# Reading the interface between a minibinder and ribosomal protein bS20

Our starting design was a 67-residue minibinder that laid three helices against the helical surface of its target, the bacterial small ribosomal subunit protein bS20. Every structure and effect here was predicted, and none was measured.

Target: MANTKSAIKRIKISERNRIRNRVRLGKIKFYTKQFLKFLNENNIEEAKKILPEVISAIDKAAQKGTLHKNTAARKKSKLMKLLNQKLSANLSS

Starting design: QPPHDTEAEILALPDAEFERIWRRYRRHARRLTRQIVAAVDPGSSMGAAILDIIADFDAIPGDDAND

A model of the two together, with the target as the first chain:
């Protein structure tokens, strides 16, 4: 067992990182919905600006182990597919 | 805009500030969900995809229990 001082320091660092990860996950949910709202309103330029931030936050969550990497890849794929679908729809109306 | 997420920048910000930002994002995300669901056409392929993504992303662990 690690001594108590080393364990306490590691726990405090881990708790701070956990709080940062929860803020990042909350941002993922918020920015994803902002992206979806922009697409539904046909505001492609704002949707394009926000998508890289959503993808970066998803990648960071996978790196930290909050999301499985297969889950992260699937979520990113859904977002990119939706943008491509909307870009194609711009030609029709 | 989101805060910087380098280790040094994360350690420089107070945890209470990040907690407050997270609660604000969560509140706005719930409001956005209601607005999107009200506006989307669930019968269209675009609308169905939007609703699927909302459900999929809401399944990500987070603090949704506190309004």
């Amino acid at each position: 067992m690690a001594n108590t001082k080393s364990a306490i320091k590691r726990i405090k660092i881990s708790e701070r990182n956990r709080i940062r990860n929860r803020v990042r996950l909350g941002k993922i949910k918020f920015y994803t919905k902002q992206f979806l709202k922009f697409l539904n309103e046909n505001n492609i330029e704002e949707a394009k600006k926000i998508l890289p931030e959503v993808i970066s936050a998803i990648d960071k969550a996978a790196q930290k182990g909050t999301l499985h990497k297969n889950t992260a890849a699937r979520k990113k794929s859904k977002l990119m597919k939706l943008l491509n679908q909307k870009l194609s729809a711009n030609l029709s109306s | 805009q989101p805060p910087h997420d380098t280790e040094a920048e994360i350690l420089a910000l107070p945890d209470a500030e990040f907690e407050r930002i997270w609660r604000r994002y969560r509140r706005h995300a719930r409001r956005l969900t209601r607005q999107i669901v009200a506006a989307v056409d669930p019968g269209s392929s675009m609308g169905a995809a939007i609703l699927d993504i909302i459900a999929d992303f809401d399944a990500i662990p987070g603090d949704d229990a506190n309004d």

The binder's first helix met target R16 and R20. Its second ran past target V23 and F30 to K37, and its third set hydrophobic side chains against target L36, L79 and L82, with aspartates reaching nearby lysines. Each variant was built on the best design so far, which I'll call the working design.

## T33I and M46L

Binder T33 hydrogen-bonded to target K33, while M46 lay against target L39, L82, Q85 and K86. In simulations of the complex, this variant bound far less favorably than the working design. Isoleucine could not make the hydrogen bond, and leucine reached only target L82 and K86. Either loss may have mattered.

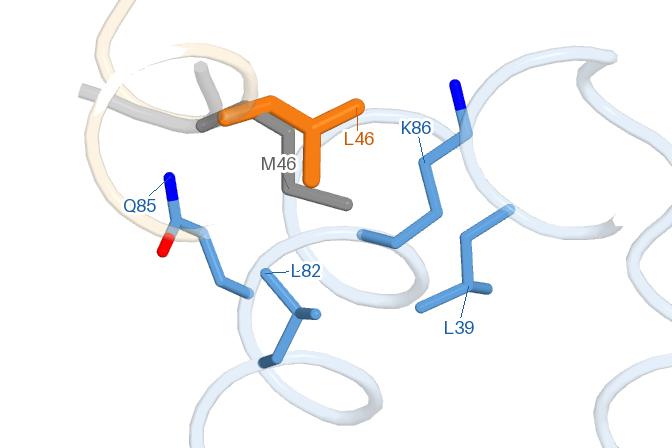
M46L beside target L39, L82, Q85 and K86, with the old side chain gray, the new one orange and target residues blue. These views use one predicted model apiece and draw its polar contacts as dashes; the text follows the consensus of the predictions, so the two can differ.

## I21W and D56E

Binder I21 had no steady partner, whereas D56 formed salt bridges with target R74, K75 and K78. The prediction for this pair: a probable wash. Tryptophan found no partner either, and glutamate kept both lysine bridges, perhaps enough to do the same job.

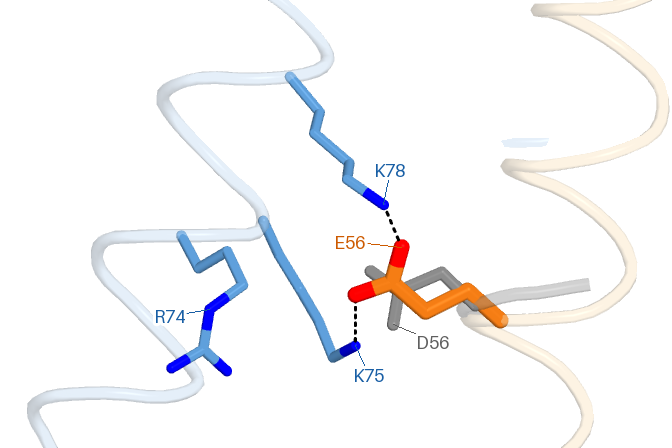
D56E beside target R74, K75 and K78.

## I10E and Y25D

Binder I10 rested on target R20, and Y25 on target K27 and F30. Modeling suggested that these replacements greatly loosened binding. No reliable pose emerged, so I can only infer that the acids removed useful nonpolar surface.

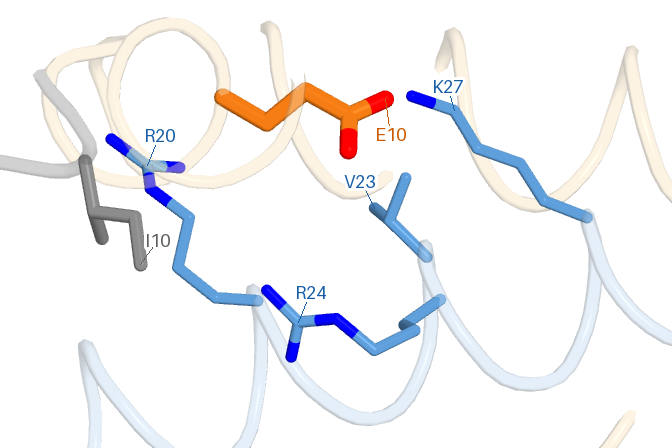
I10E, laid onto the earlier design's pose, near target R20, V23, R24 and K27.

## L32Y and I50V

Binder L32 sat among target F30, K33, Q34 and K37, and I50 touched target L36 and N40. Following these replacements, the binder was expected to bind less tightly. Tyrosine kept the same neighbors, while valine traded target N40 for L82. Those contacts leave the cause unclear.

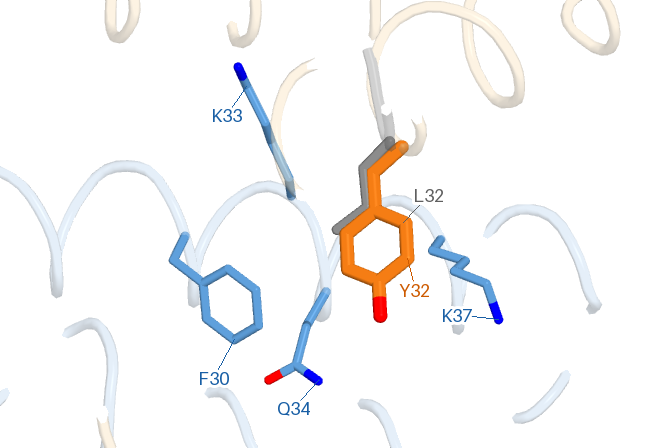
L32Y among target F30, K33, Q34 and K37.

## A29F and V40H

Binder A29 lay against target F30, and V40, in a loop, grazed target N40. With both replaced, predicted binding was sharply down. The new phenylalanine touched target G26 and F30, but binder Y25 lost target K27 and F30, suggesting that one ring crowded out another. Histidine, still only grazing, may also have contributed.

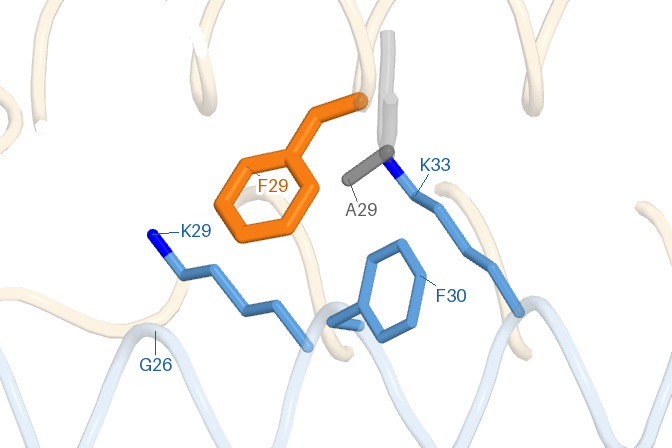
A29F beside target G26, K29, F30 and K33.

## I10F and I53T

Binder I10 leaned on target R20, while I53, in the third helix, met target L36, K78, L79 and L82. Probably, the prediction said, this pair left the binder holding the target more tightly, and it became the working design. Phenylalanine reached target V23, threonine kept target L36 and L82, and binder Y25 gained a hydrogen bond to the backbone of target G26. The ring may have improved packing, though neither replacement was tested alone.

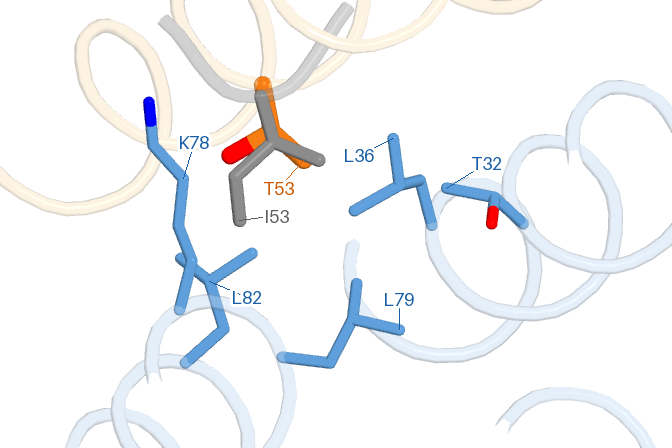
I53T beside target T32, L36, K78, L79 and L82.

## W22E and T53E

Binder W22 covered target R22, V23 and G26, and T53 touched target L36 and L82. In simulations, this variant bound about as favorably as the working design, which stayed in place. Binder E22 retained target R22 and V23, and E53 bridged to target K78. Binder E7 lost its bridge to target R24, so gains and losses may have canceled.

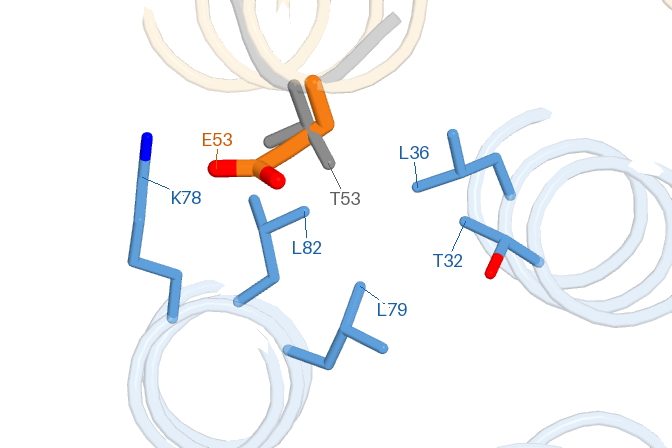
T53E beside target L36, K78 and L82.

## M46H and I60D

Binder M46 lay on target L39, L82, Q85 and K86, and loop residue I60 touched target L25, K29 and K75. The computed effect: probably little change. Histidine hydrogen-bonded to the backbone of target L82 and aspartate paired with target K75, plausibly offsetting lost packing.

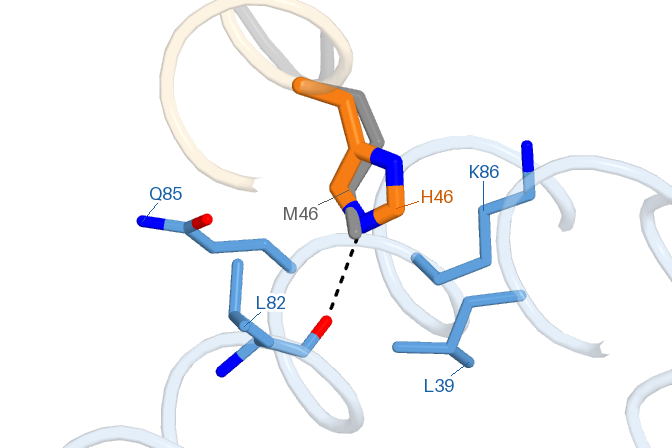
M46H beside target L39, L82, Q85 and K86.

## T33I and D63N

Binder T33 hydrogen-bonded to target K33, while loop residue D63 bridged to target K29 and contacted R22 and L25. The modeled complex suggested that this pair loosened binding. Both new residues still touched their lysines, but without the hydrogen bond or salt bridge. Those lysines seemed to prefer partners for their charged tips.

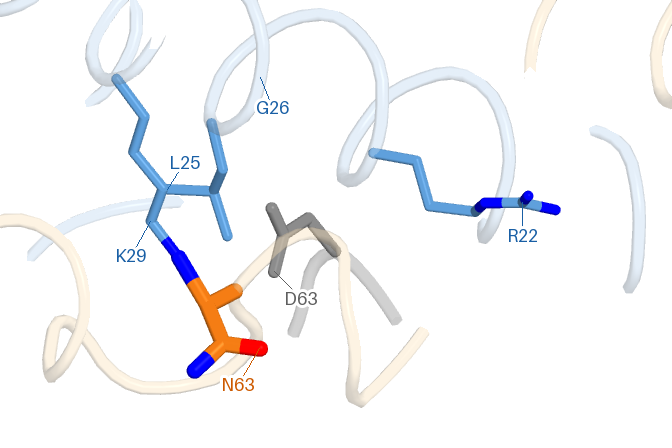
D63N near target R22, L25, G26 and K29.

## I36D and V40H

Binder I36 lay along target K33 and K37, and V40 met target N40. After these replacements, the binder was expected to hold far less tightly, and it had no dependable pose. You might think aspartate would suit two lysines, but their stems are hydrocarbon, and isoleucine may have been using that surface. The histidine's share remained unresolved.

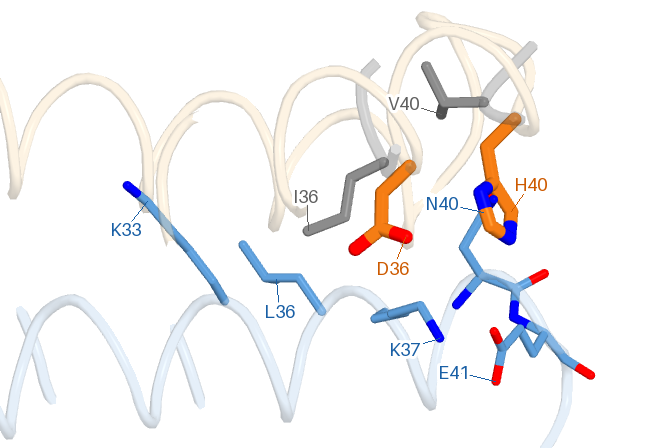
I36D and V40H, laid onto the earlier design's pose, near target K33, L36, K37 and N40.

## E19D and G62I

Binder E19 bridged to target R22, and G62 only brushed target R22 and L25. With this pair, predicted binding was roughly flat against the working design. The shorter acid lost its bridge, while isoleucine settled against target R22, L25 and K29, possibly an even trade.

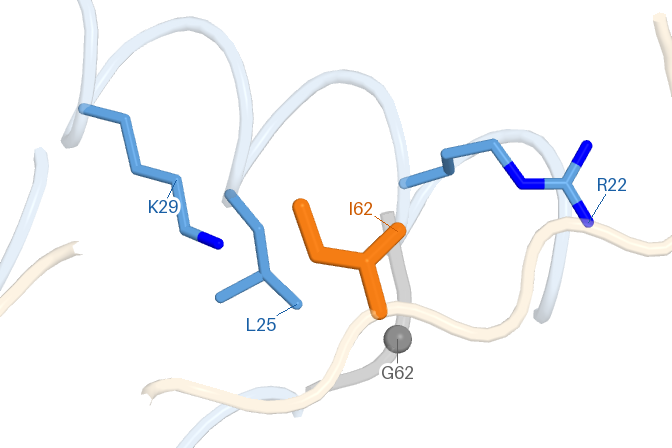
G62I beside target R22, L25 and K29.

## L11V and I50K

Binder L11 touched target R16, I19 and R20, and I50 rested on target L36 and N40. By prediction, these replacements probably left the binder much more weakly attached. There was no trustworthy pose to inspect, but valine has less reach, and a lysine could be unwelcome at a hydrophobic spot on so positive a target.

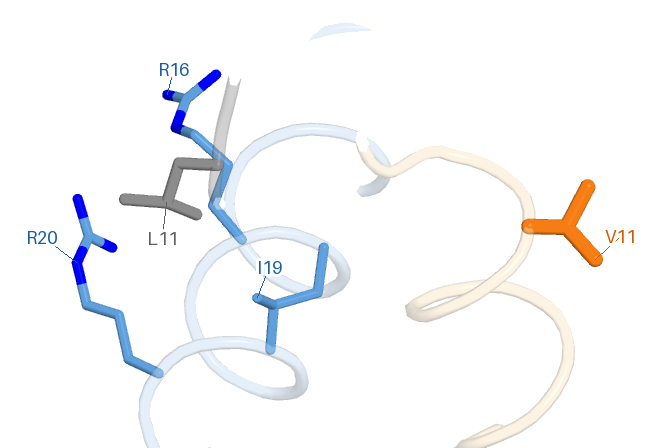
L11V, laid onto the earlier design's pose, near target R16, I19 and R20.

## F18R and T53F

Binder F18 contacted target I19 and R22, while T53 met target L36 and L82. In simulations, this variant bound far less favorably than the working design. Arginine came close to target R16, suggesting repulsion. Phenylalanine added contacts with target T32, K78 and L79, which either failed to compensate or reflected crowding.

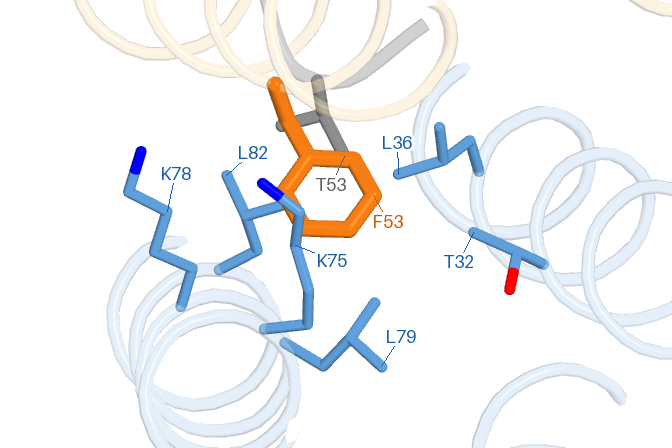
T53F among target T32, L36, K78, L79 and L82.

## D5V and M46S

Binder D5 made a backbone hydrogen bond with target K27, and M46 spanned target L39, L82, Q85 and K86. The prediction here: probable impairment. Valine had no steady contact, serine offered only a hydrogen bond to target K86, and binder S45 lost its bond to target Q85. Serine was perhaps too small for this patch.

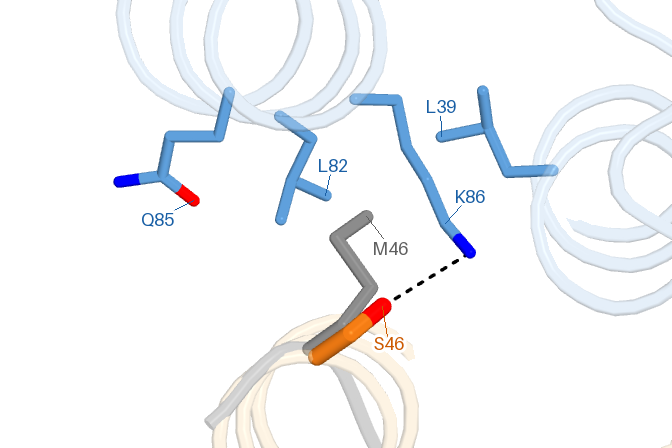
M46S beside target L39, L82, Q85 and K86.

## D5V and F18L

Now take the same replacement at binder D5, the partner of target K27, and add one at F18, which lay on target I19 and R22. The modeled complex suggested tighter binding, and this became the working design. Valine again made no steady contact, leucine met target I19 and V23, and binder E7 gained a bridge to target K64. With D5V common to both variants, the contrast probably came from leucine's fit, serine's cost, or both.

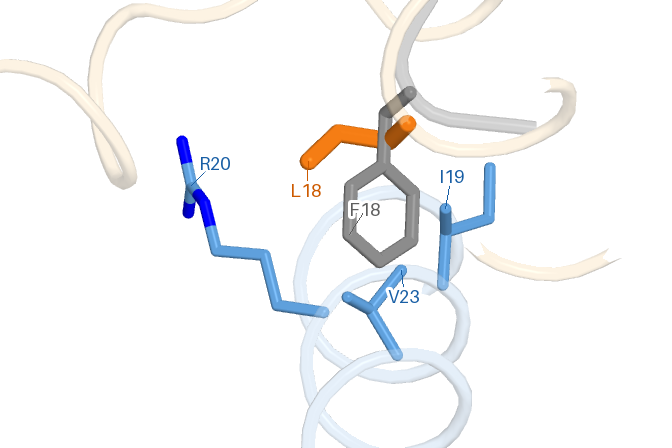
F18L, with the old binder laid onto the new pose, beside target I19, R20 and V23.

## F10L and Y25E

Binder F10 covered target R20, V23 and R24, and Y25 covered target V23, G26, K27 and F30. Following these replacements, the binder was predicted to bind less tightly. Leucine lost target R20, and glutamate scarcely reached the tyrosine's partners. Both rings may have supplied useful breadth.

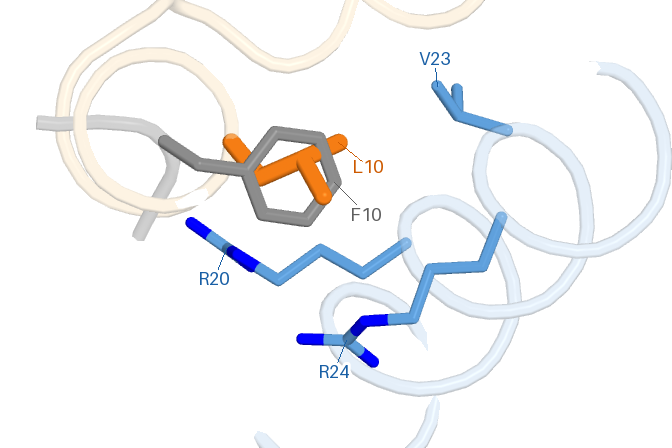
F10L beside target R20, V23 and R24.

## M46L and G62D

Binder M46 still spanned target L39, L82, Q85 and K86, while G62 skimmed target R22 and L25. With both replaced, computed binding stayed about level. Leucine kept only target Q85 and K86, and aspartate bridged to target K29. Either that bridge compensated or the leucine cost little.

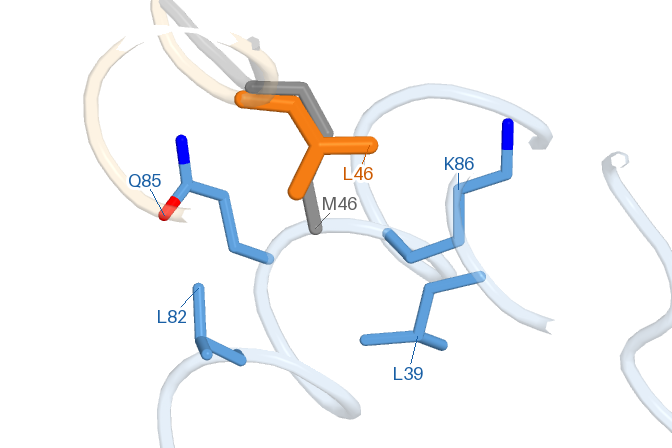
M46L near target L39, L82, Q85 and K86.

## W22R and M46I

Binder W22 rested on target R22 and V23, and M46 occupied the patch we just saw. Probably, by prediction, this pair left the binder holding about as tightly, and the working design stood. Arginine kept the tryptophan's partners, while isoleucine retained target Q85 and K86, suggesting some tolerance at both positions.

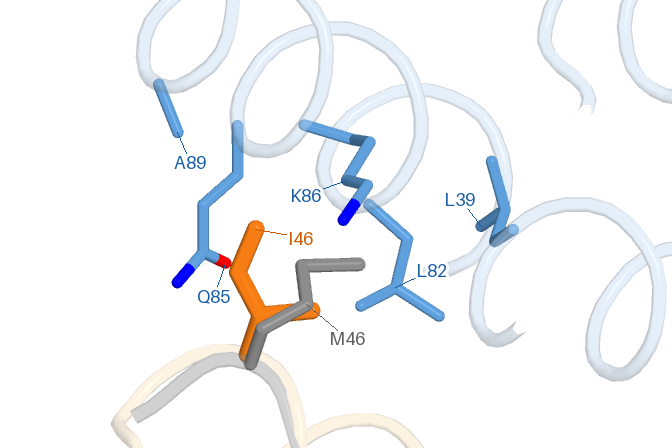
M46I near target L39, L82, Q85, K86 and A89.

## D5V, I10F, F18L and I53T together

The best design carried these four replacements. Its predicted binding was far better than the start's, with a confidently modeled interface.

Final design: QPPHVTEAEFLALPDAELERIWRRYRRHARRLTRQIVAAVDPGSSMGAAILDTIADFDAIPGDDAND

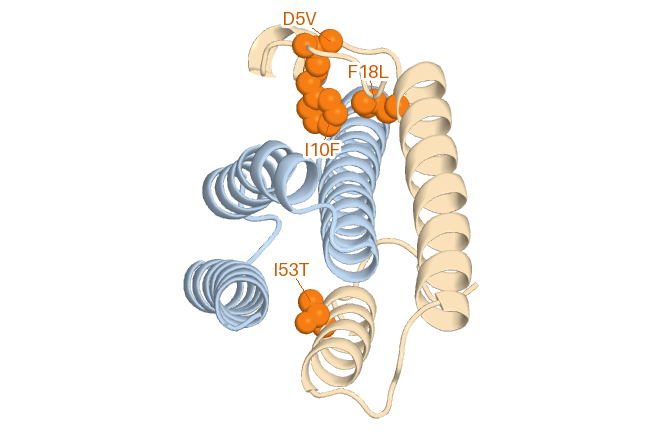
The whole final complex, with the target pale blue, the binder pale orange and side chains that differ from the start as orange spheres.

So what did this target want? The predictions favored hydrophobic packing bordered by acids. Binder F10, L18 and Y25 gathered around target V23, with a small A29 and aliphatic L32 against target F30. Binder I36, I50 and I54 met target L36, and F57, never varied, reached target I28 and L79. Binder E7, D15, E19, D52, D56, D58 and D63 paired with target lysines and arginines, and T33 hydrogen-bonded to target K33.

Binder position 22 tolerated either charge, 53 accepted threonine or glutamate, and 46 appeared to suit methionine or something of similar size. Because replacements came in pairs, these preferences remain inferences. With that caution, the predictions argued against acids at binder positions 10, 25 and 36, positive charges at 18 and 50, bulky rings at 29 and 53, serine at 46, histidine at 40, and giving up the polar bonds at 33 and 63.